The target is the bifunctional adenosylcobalamin biosynthesis protein from Pseudomonadota.

Target sequence: MLHLITGGARSGKSSHAEQLARAHAGPIHYLATAAVGDAEMAHRVVMHQARRPVHWRVIECGAGLPAALEDAARPDGLVLVDCLTLWLVHFLEQPAAFMAARQTLLDTLAGVPGDVLLVSNEIGCGVVPLGEDNRWFVDELGRLNQDIGALADRVTLLVAGQPLAIKAGRT

Starting minibinder: SFAFIFRALMQPPDPNMVLIGVRFLRYQIKKVLEKHPGFGDADIDQALSEFVQFLADNPDIDSAEKFERLFYEKVDEFVKRKRAQ

Backbone model:
């Protein structure tokens, strides 16, 4: 079962995804897409940023999300990807590489066994403002969310901590 | 834009925005350094680390315009220092 969970900044989307994952009976893998060094740099700028503890197996996959998905997915397991937005930022400096990477991710998601939860940002909810320098990023995040939303069995929008089913699911 | 980067790093609405901001900041450093021959990823990462430390040392930067001016000033100083070697 593939489930896309989206929303704006501080919408509760990651917390909701973690709540759903905790209800899963099988093995849980948490795939972190942020670059390994970026968390340390972020801590130097933001003094009170608390990292929520995750008791599951954590894989810091960075840009390598499709391969990490194939390695982690199990018929009886759940993979939580946090997040597609931070995956896409890896391609800001090499946008030509993203089209192939996007297709590889879609092919992987269509083929992996078990449950997959994907966290992403909703465009226009204060994440990245429109502008010439970031138009590629905004357009490609929107396209990625549309492609994954078409593939997914469920799509949930988080607003003010409240989940809204946009696509209610298939068996 | 530097308005987004300034907000993401200095006034973040959530933790993931800081991470996004760091990546956009790196991209801006790359765009400046690409105009100069001989700079690679290691130089971009060093410039990023130095500017991030500068921001940590100067939390009172309070406008996107000041942030942008200081960004170019610090990246220009980095380029000049590397050229002097």
């Amino acid at each position: 079962m593939l489930h896309l969970i989206t929303g704006g900044a501080r919408s509760g989307k990651s917390s909701h995804a973690e709540q759903l994952a905790r209800a899963h009976a099988g093995p849980i893998h948490y795939l972190a897409t942020a670059a390994v060094g970026d968390a340390e740099m972020a801590h130097r700028v933001v003094m009170h940023q608390a990292r929520r503890p995750v008791h599951w197996r954590v894989i810091e996959c960075g840009a390598g999300l499709p391969a990490a998905l194939e390695d982690a997915a199990r018929p009886d397991g759940l993979v939580l990807v946090d997040c597609l937005t931070l995956w896409l930022v890896h391609f800001l400096e090499q946008p030509a590489a993203f089209m192939a990477a996007r297709q590889t991710l879609l092919d992987t998601l269509a083929g992996v066994p078990g449950d997959v939860l994907l966290v992403s940002n909703e465009i226009g909810c204060g994440v990245v403002p429109l502008g010439e320098d970031n138009r590629w990023f905004v357009d490609e995040l929107g396209r990625l969310n549309q492609d994954i939303g078409a593939l997914a069995d469920r799509v949930t929008l988080l607003v003010a901590g409240q989940p809204l089913a946009i696509k209610a699911g298939r068996t | 834009s530097f308005a987004f980067i300034f907000r993401a790093l200095m006034q973040p609405p959530d933790p993931n925005m800081v991470l996004i901001g760091v990546r956009f900041l790196r991209y801006q450093i790359k765009k400046v350094l690409e105009k100069h021959p001989g700079f690679g990823d290691a130089d971009i990462d060093q410039a990023l680390s130095e500017f991030v430390q500068f921001l940590a040392d100067n939390p009172d930067i309070d406008s996107a315009e000041k942030f942008e001016r200081l960004f170019y000033e610090k990246v220009d100083e980095f380029v000049k220092r590397k050229r002097a070697q």

All complexes described here are computer models, and the binding outcomes are predicted from them rather than measured.

## Trial 1: Leu9 and Arg26

Introduced into the starting binder, our first reference, tyrosine in place of Leu9 and glutamine in place of Arg26 produce a loss in predicted binding. Leu9 only grazes target Val45 and Val46, while Arg26 forms a salt bridge with target Glu93. Neutral glutamine cannot supply that charge pair, which may explain the loss, but the variant's placement is too uncertain to read new contacts.

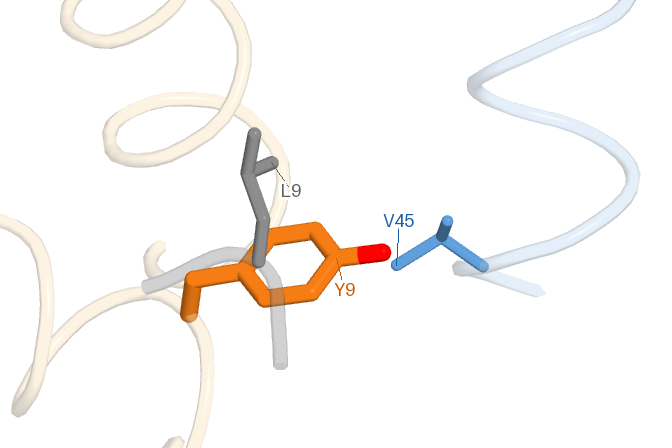
Tyrosine in place of Leu9 near target Val45, with the old side chain gray, the new one orange and the target blue. In every panel, a dashed line is a polar contact in that particular model; some don't hold up in repeat predictions, and the text doesn't count them.

## Trial 2: Pro15 and Asn16

The predicted effect of phenylalanine in place of Pro15 and glutamate in place of Asn16 is positive, and this variant becomes the reference. Pro15 rests against target Gln49, whereas the larger aromatic ring lies against target Ala42, His43 and His48. Glu16 keeps asparagine's contact with target Leu86 and adds a salt bridge to target Lys13 and a hydrogen bond to target Asn121. Either the broader packing or the new polar contacts could account for the gain.

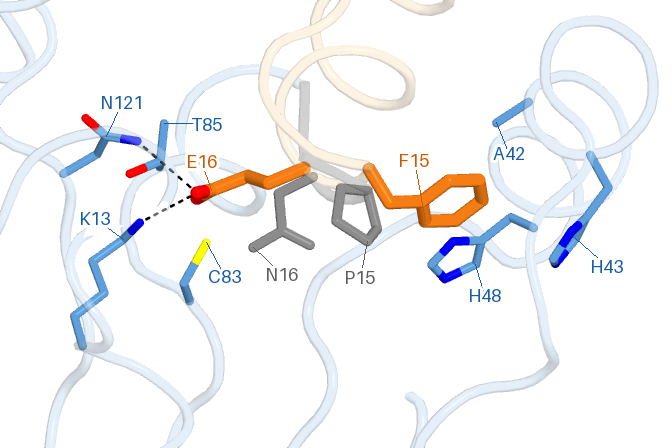
Phenylalanine in place of Pro15 and glutamate in place of Asn16, with target Lys13, Ala42, His43, His48 and Asn121.

## Trial 3: Phe4 and Val18

Introduce leucine in place of both Phe4 and Val18, and what you get is a decline in predicted binding. Leu4 still meets target Val128 and Asn134, and Leu18 still meets target Ala42 and Val46, though neighboring binder Leu19 loses target Ala42. With partners so similar, the contacts offer no clear explanation.

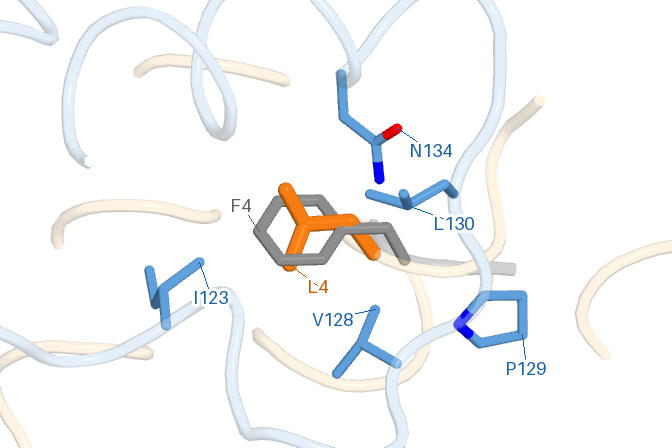
Leucine in place of Phe4, with target Val128, Pro129 and Asn134.

## Trial 4: Pro13 and Met17

Swapped into the reference, aspartate in place of Pro13 and leucine in place of Met17 impair modeled binding. Asp13 keeps the backbone hydrogen bond to target Arg10, but both it and binder Asp14 lose contact with target Ala9. Position 17 trades target Ile123 for target Ala9 and Val127. A looser loop or a poorer fit of the branched leucine could be responsible.

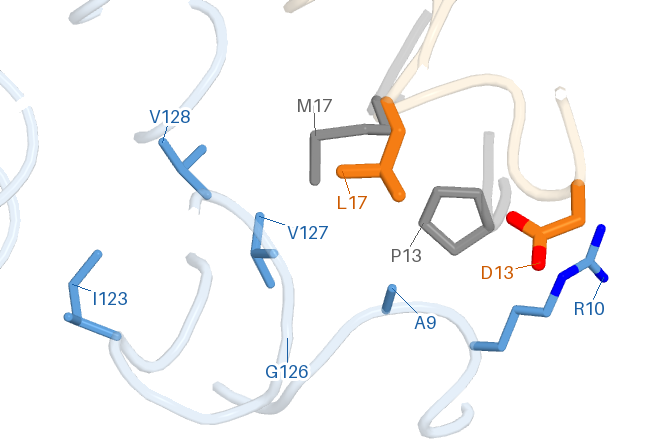
Aspartate in place of Pro13 and leucine in place of Met17, with target Ala9, Arg10, Ile123 and Val127.

## Trial 5: Tyr27 and Lys30

If leucine in place of Tyr27 and arginine in place of Lys30 are introduced, binding is predicted to improve, and both carry forward into the reference. Tyr27 touches only target Glu93, while Leu27 also reaches target Leu92, a natural hydrophobic partner. Arg30 preserves lysine's salt bridge to target Glu93, and binder Arg26 now nestles against that glutamate too. Closer packing around this patch is a plausible cause.

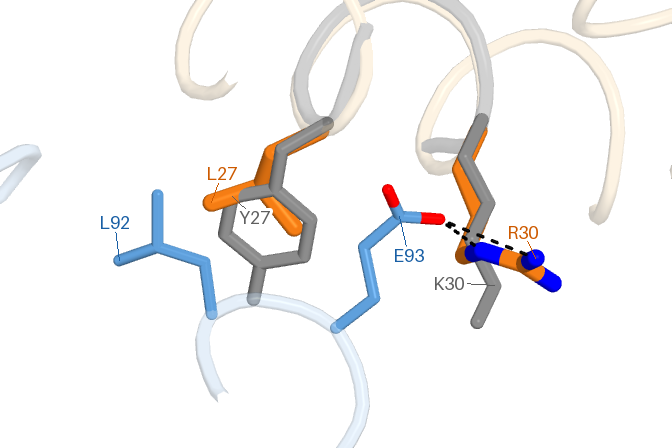
Leucine in place of Tyr27 and arginine in place of Lys30, with target Leu92 and Glu93.

## Trial 6: Glu16 and Arg26

Swap in glutamine in place of Glu16 and tyrosine in place of Arg26, and the design ends up a far weaker predicted binder. Gln16 hydrogen bonds to target Lys13 and Asn121 but has no charge for a salt bridge, and Tyr26 merely brushes target Glu93. Binder Ile20 also loses target Val89 and Phe137. Two charge pairs and some hydrophobic packing vanish together, so neither substitution can be singled out.

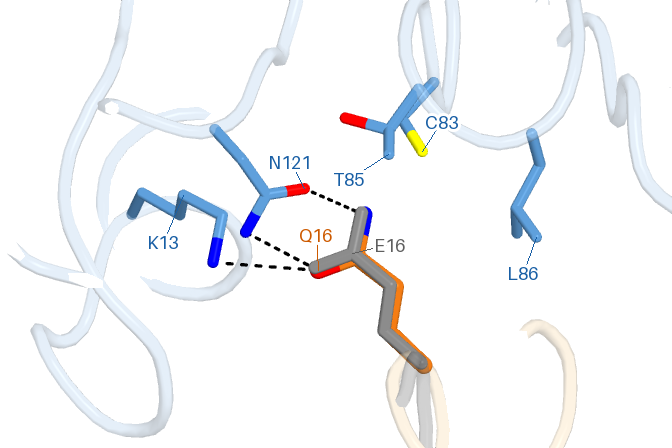
Glutamine in place of Glu16, with target Lys13, Cys83, Leu86 and Asn121.

## Trial 7: Ile20 and Arg30

Introduced into the reference, valine in place of Ile20 and lysine in place of Arg30 produce essentially no net change in computed binding, and neither is kept. The shorter Val20 gives up target Thr85 but holds target Val89 and Phe137, and Lys30 maintains the salt bridge to target Glu93. Preserving the hydrophobic contacts and the positive charge appears to be enough.

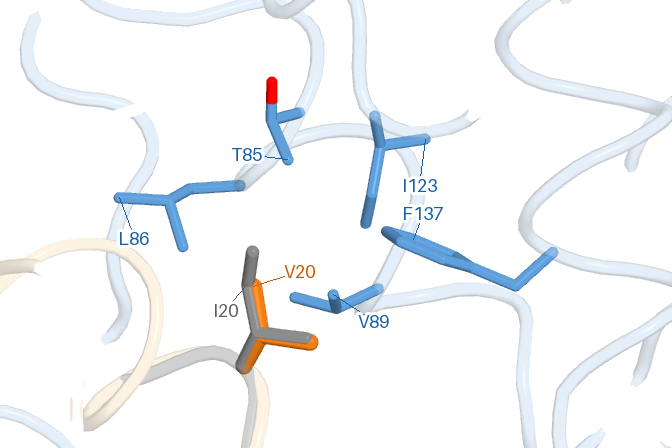
Valine in place of Ile20, with target Thr85, Val89 and Phe137.

## Trial 8: Glu16 and Arg26

The effect of tyrosine in place of Glu16 and histidine in place of Arg26 on predicted binding is negative. Tyr16 loses the salt bridge to target Lys13, although it packs broadly and hydrogen bonds to target Ser14 and Asp82. His26, shorter than arginine and mostly neutral, makes no lasting contact. The tyrosine's new interactions apparently do not offset what the pair gives up.

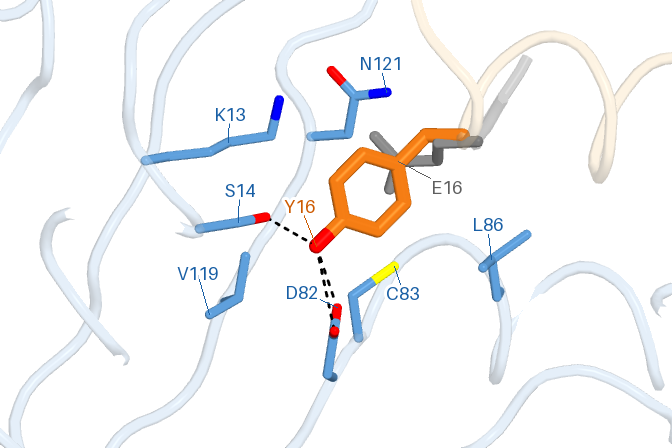
Tyrosine in place of Glu16, with target Lys13, Ser14, Asp82, Cys83 and Leu86.

## Trial 9: Val18 and Arg30

Introduce proline in place of Val18 and lysine in place of Arg30, and you get a decline in modeled binding. Both positions keep their partners, but binder Phe15 and Leu19 lose target Ala42, and binder Ser49 loses its hydrogen bond to target Arg44. Since Lys30 is tolerated in trial 7, proline is the likelier cause: it lacks a backbone amide hydrogen and may distort the binder's second helix.

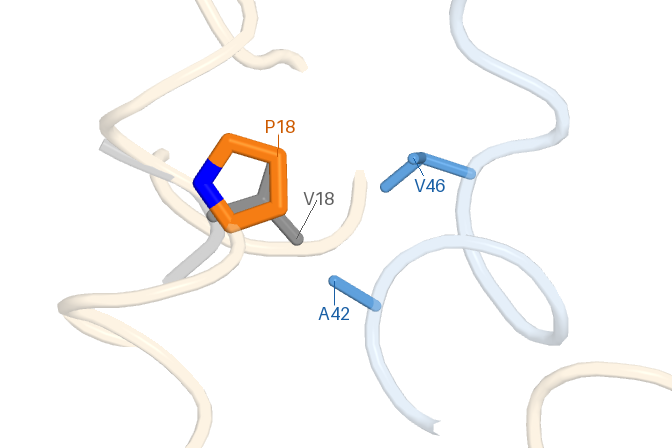
Proline in place of Val18, with target Ala42 and Val46.

## Trial 10: Glu16 and Arg30

Swapped into the reference, lysine in place of Glu16 and alanine in place of Arg30 impair predicted binding. The charge reversal at position 16 exchanges a salt bridge with target Lys13 for one with target Asp82. Ala30 scarcely reaches target Glu93, so that salt bridge goes unreplaced, which may be the more costly change.

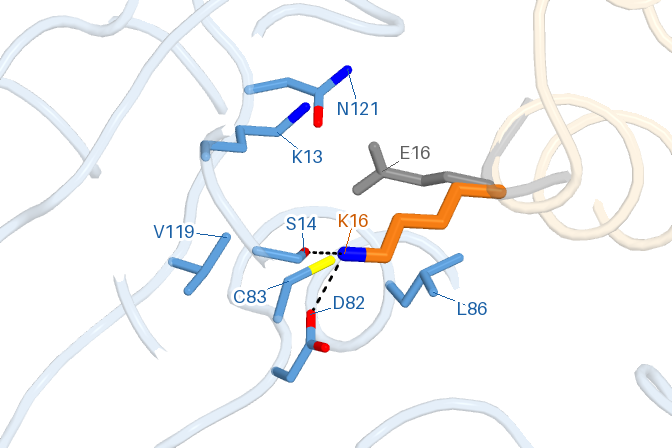
Lysine in place of Glu16, with target Lys13, Ser14 and Asp82.

## Trial 11: Leu19 and Arg23

If tyrosine in place of Leu19 and isoleucine in place of Arg23 are introduced, binding is expected to weaken sharply. Tyr19 keeps leucine's partners, adds target Ala34 and Val89, and hydrogen bonds to the backbone of target Ala35. Ile23 still touches target Asp38 but cannot form arginine's salt bridge, and binder Ile20 loses target Thr85 and Val89. The missing charge and crowding by the ring are both plausible causes.

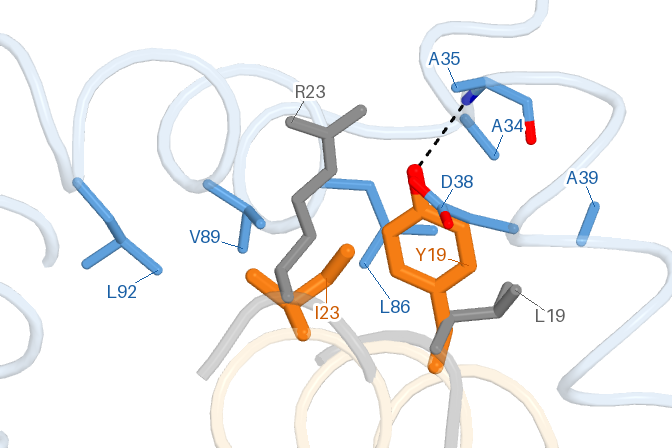
Tyrosine in place of Leu19 and isoleucine in place of Arg23, with target Ala34, Ala35, Asp38 and Val89.

## Trial 12: Val22 and Val52

Swap in isoleucine in place of Val22 and methionine in place of Val52, and the design ends up a stronger predicted binder and the new reference. Ile22 meets the same target residues as valine: Asp38, Met41 and Ala42. Met52, on the binder's third helix, keeps target Met41 and trades target Arg44 for Val45. The larger hydrophobic side chains may fill the space around target Met41 better, even though binder Leu19 and Arg23 lose some packing.

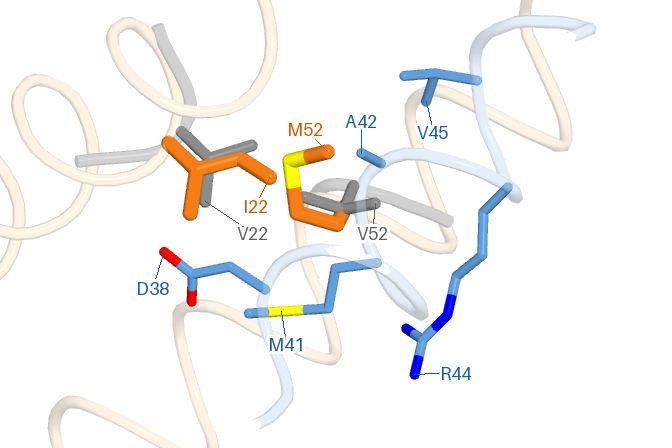
Isoleucine in place of Val22 and methionine in place of Val52, with target Asp38, Met41, Ala42, Arg44 and Val45.

## Trial 13: Glu16 and Gln28

Introduced into the reference, aspartate in place of Glu16 and glutamate in place of Gln28 produce no appreciable change in predicted binding, and the reference stands. Asp16 loses glutamate's contacts with target Lys13, Leu86 and Asn121 and sits near target Asp82. Gln28 has no stable partner, and Glu28 brings a like charge near target Asp133. These unfavorable-looking contacts do not explain the tie, which suggests the Glu16 salt bridge is dispensable here.

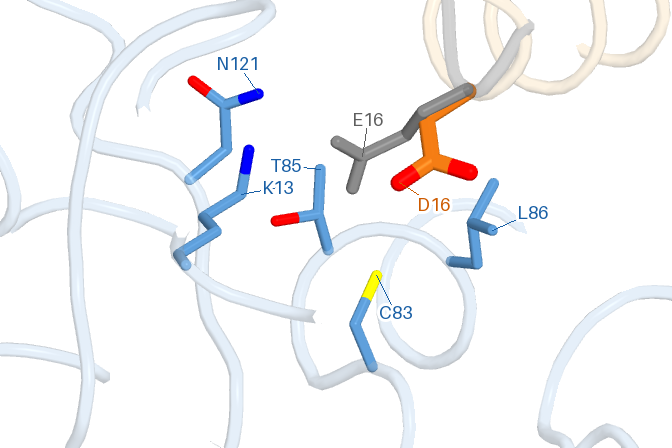
Aspartate in place of Glu16, with target Lys13, Leu86 and Asn121.

## Trial 14: Ala3 and Pro13

The computed effect of glutamate in place of both Ala3 and Pro13 is about neutral, so neither is carried forward. Position 3 has no consistent target contact before or after. Glu13 retains proline's contact with target Ala9 and its hydrogen bond to target Arg10. That bond uses the backbone, which may be why this side chain is tolerated.

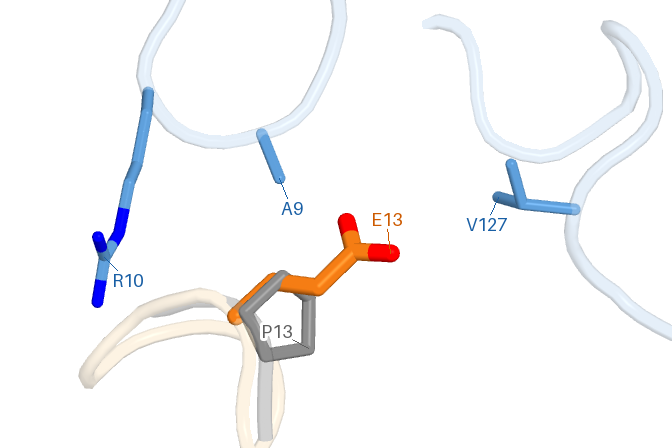
Glutamate in place of Pro13, with target Ala9, Arg10 and Val127.

## Trial 15: Ile20 and Phe24

Introduce glutamate in place of Ile20 and methionine in place of Phe24, and what you get is a steep decline in predicted binding. In the reference, Ile20 lies against target Thr85, Val89 and Phe137, and Phe24 against target Leu92, Asn134 and Phe137. The variant cannot be placed reliably, so its contacts are unknown. Putting a charge on this largely hydrophobic surface while removing an aromatic ring is probably costly.

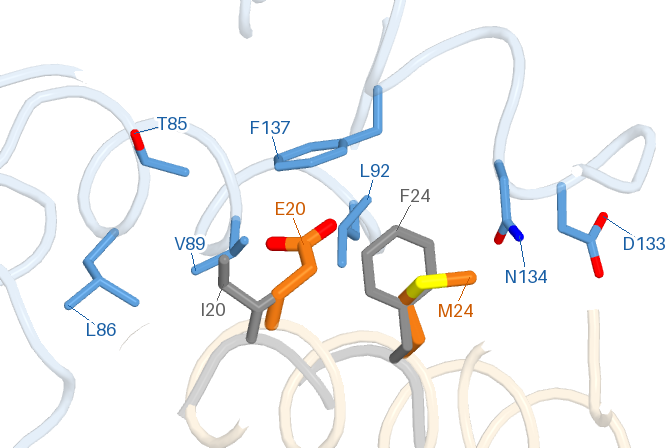
Glutamate in place of Ile20 and methionine in place of Phe24, overlaid on the reference pose with target Val89, Leu92, Asn134 and Phe137.

## What this target wants

The best design overall comes from trial 12 and carries Phe15, Glu16, Ile22, Leu27, Arg30 and Met52. It is predicted to bind far better than the start, with a confidently modeled interface.

Final sequence: SFAFIFRALMQPPDFEMVLIGIRFLRLQIRKVLEKHPGFGDADIDQALSEFMQFLADNPDIDSAEKFERLFYEKVDEFVKRKRAQ

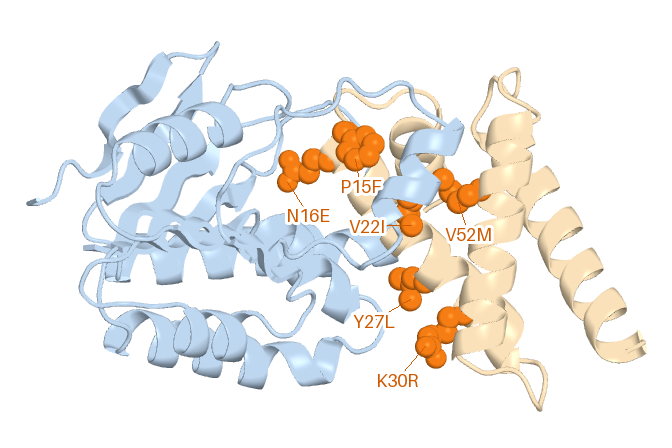
The final complex, with the target pale blue, the binder pale orange and side chains that differ from the start as orange spheres.

The predictions favor an interface carried by the binder's second helix. They favor an aromatic ring at position 15 against target Ala42, His43 and His48, with aliphatic side chains at 18 and 19. Hydrophobic residues at binder positions 20, 24 and 27 cover target Val89, Leu92 and Phe137, while binder Ile22, Leu48 and Met52 gather around target Met41.

They also favor positive charge facing the target's acids: binder Arg23 for target Asp38, and binder Arg26 plus arginine or lysine at 30 for target Glu93. Glutamate suits binder position 16, though aspartate appears tolerated without the same contacts.

The changes to avoid, by these predictions, are removing those positive charges, putting a charge at 20, and placing proline or leucine at 18 or tyrosine at 19. Every trial pairs two substitutions, so each preference at a single position remains an inference.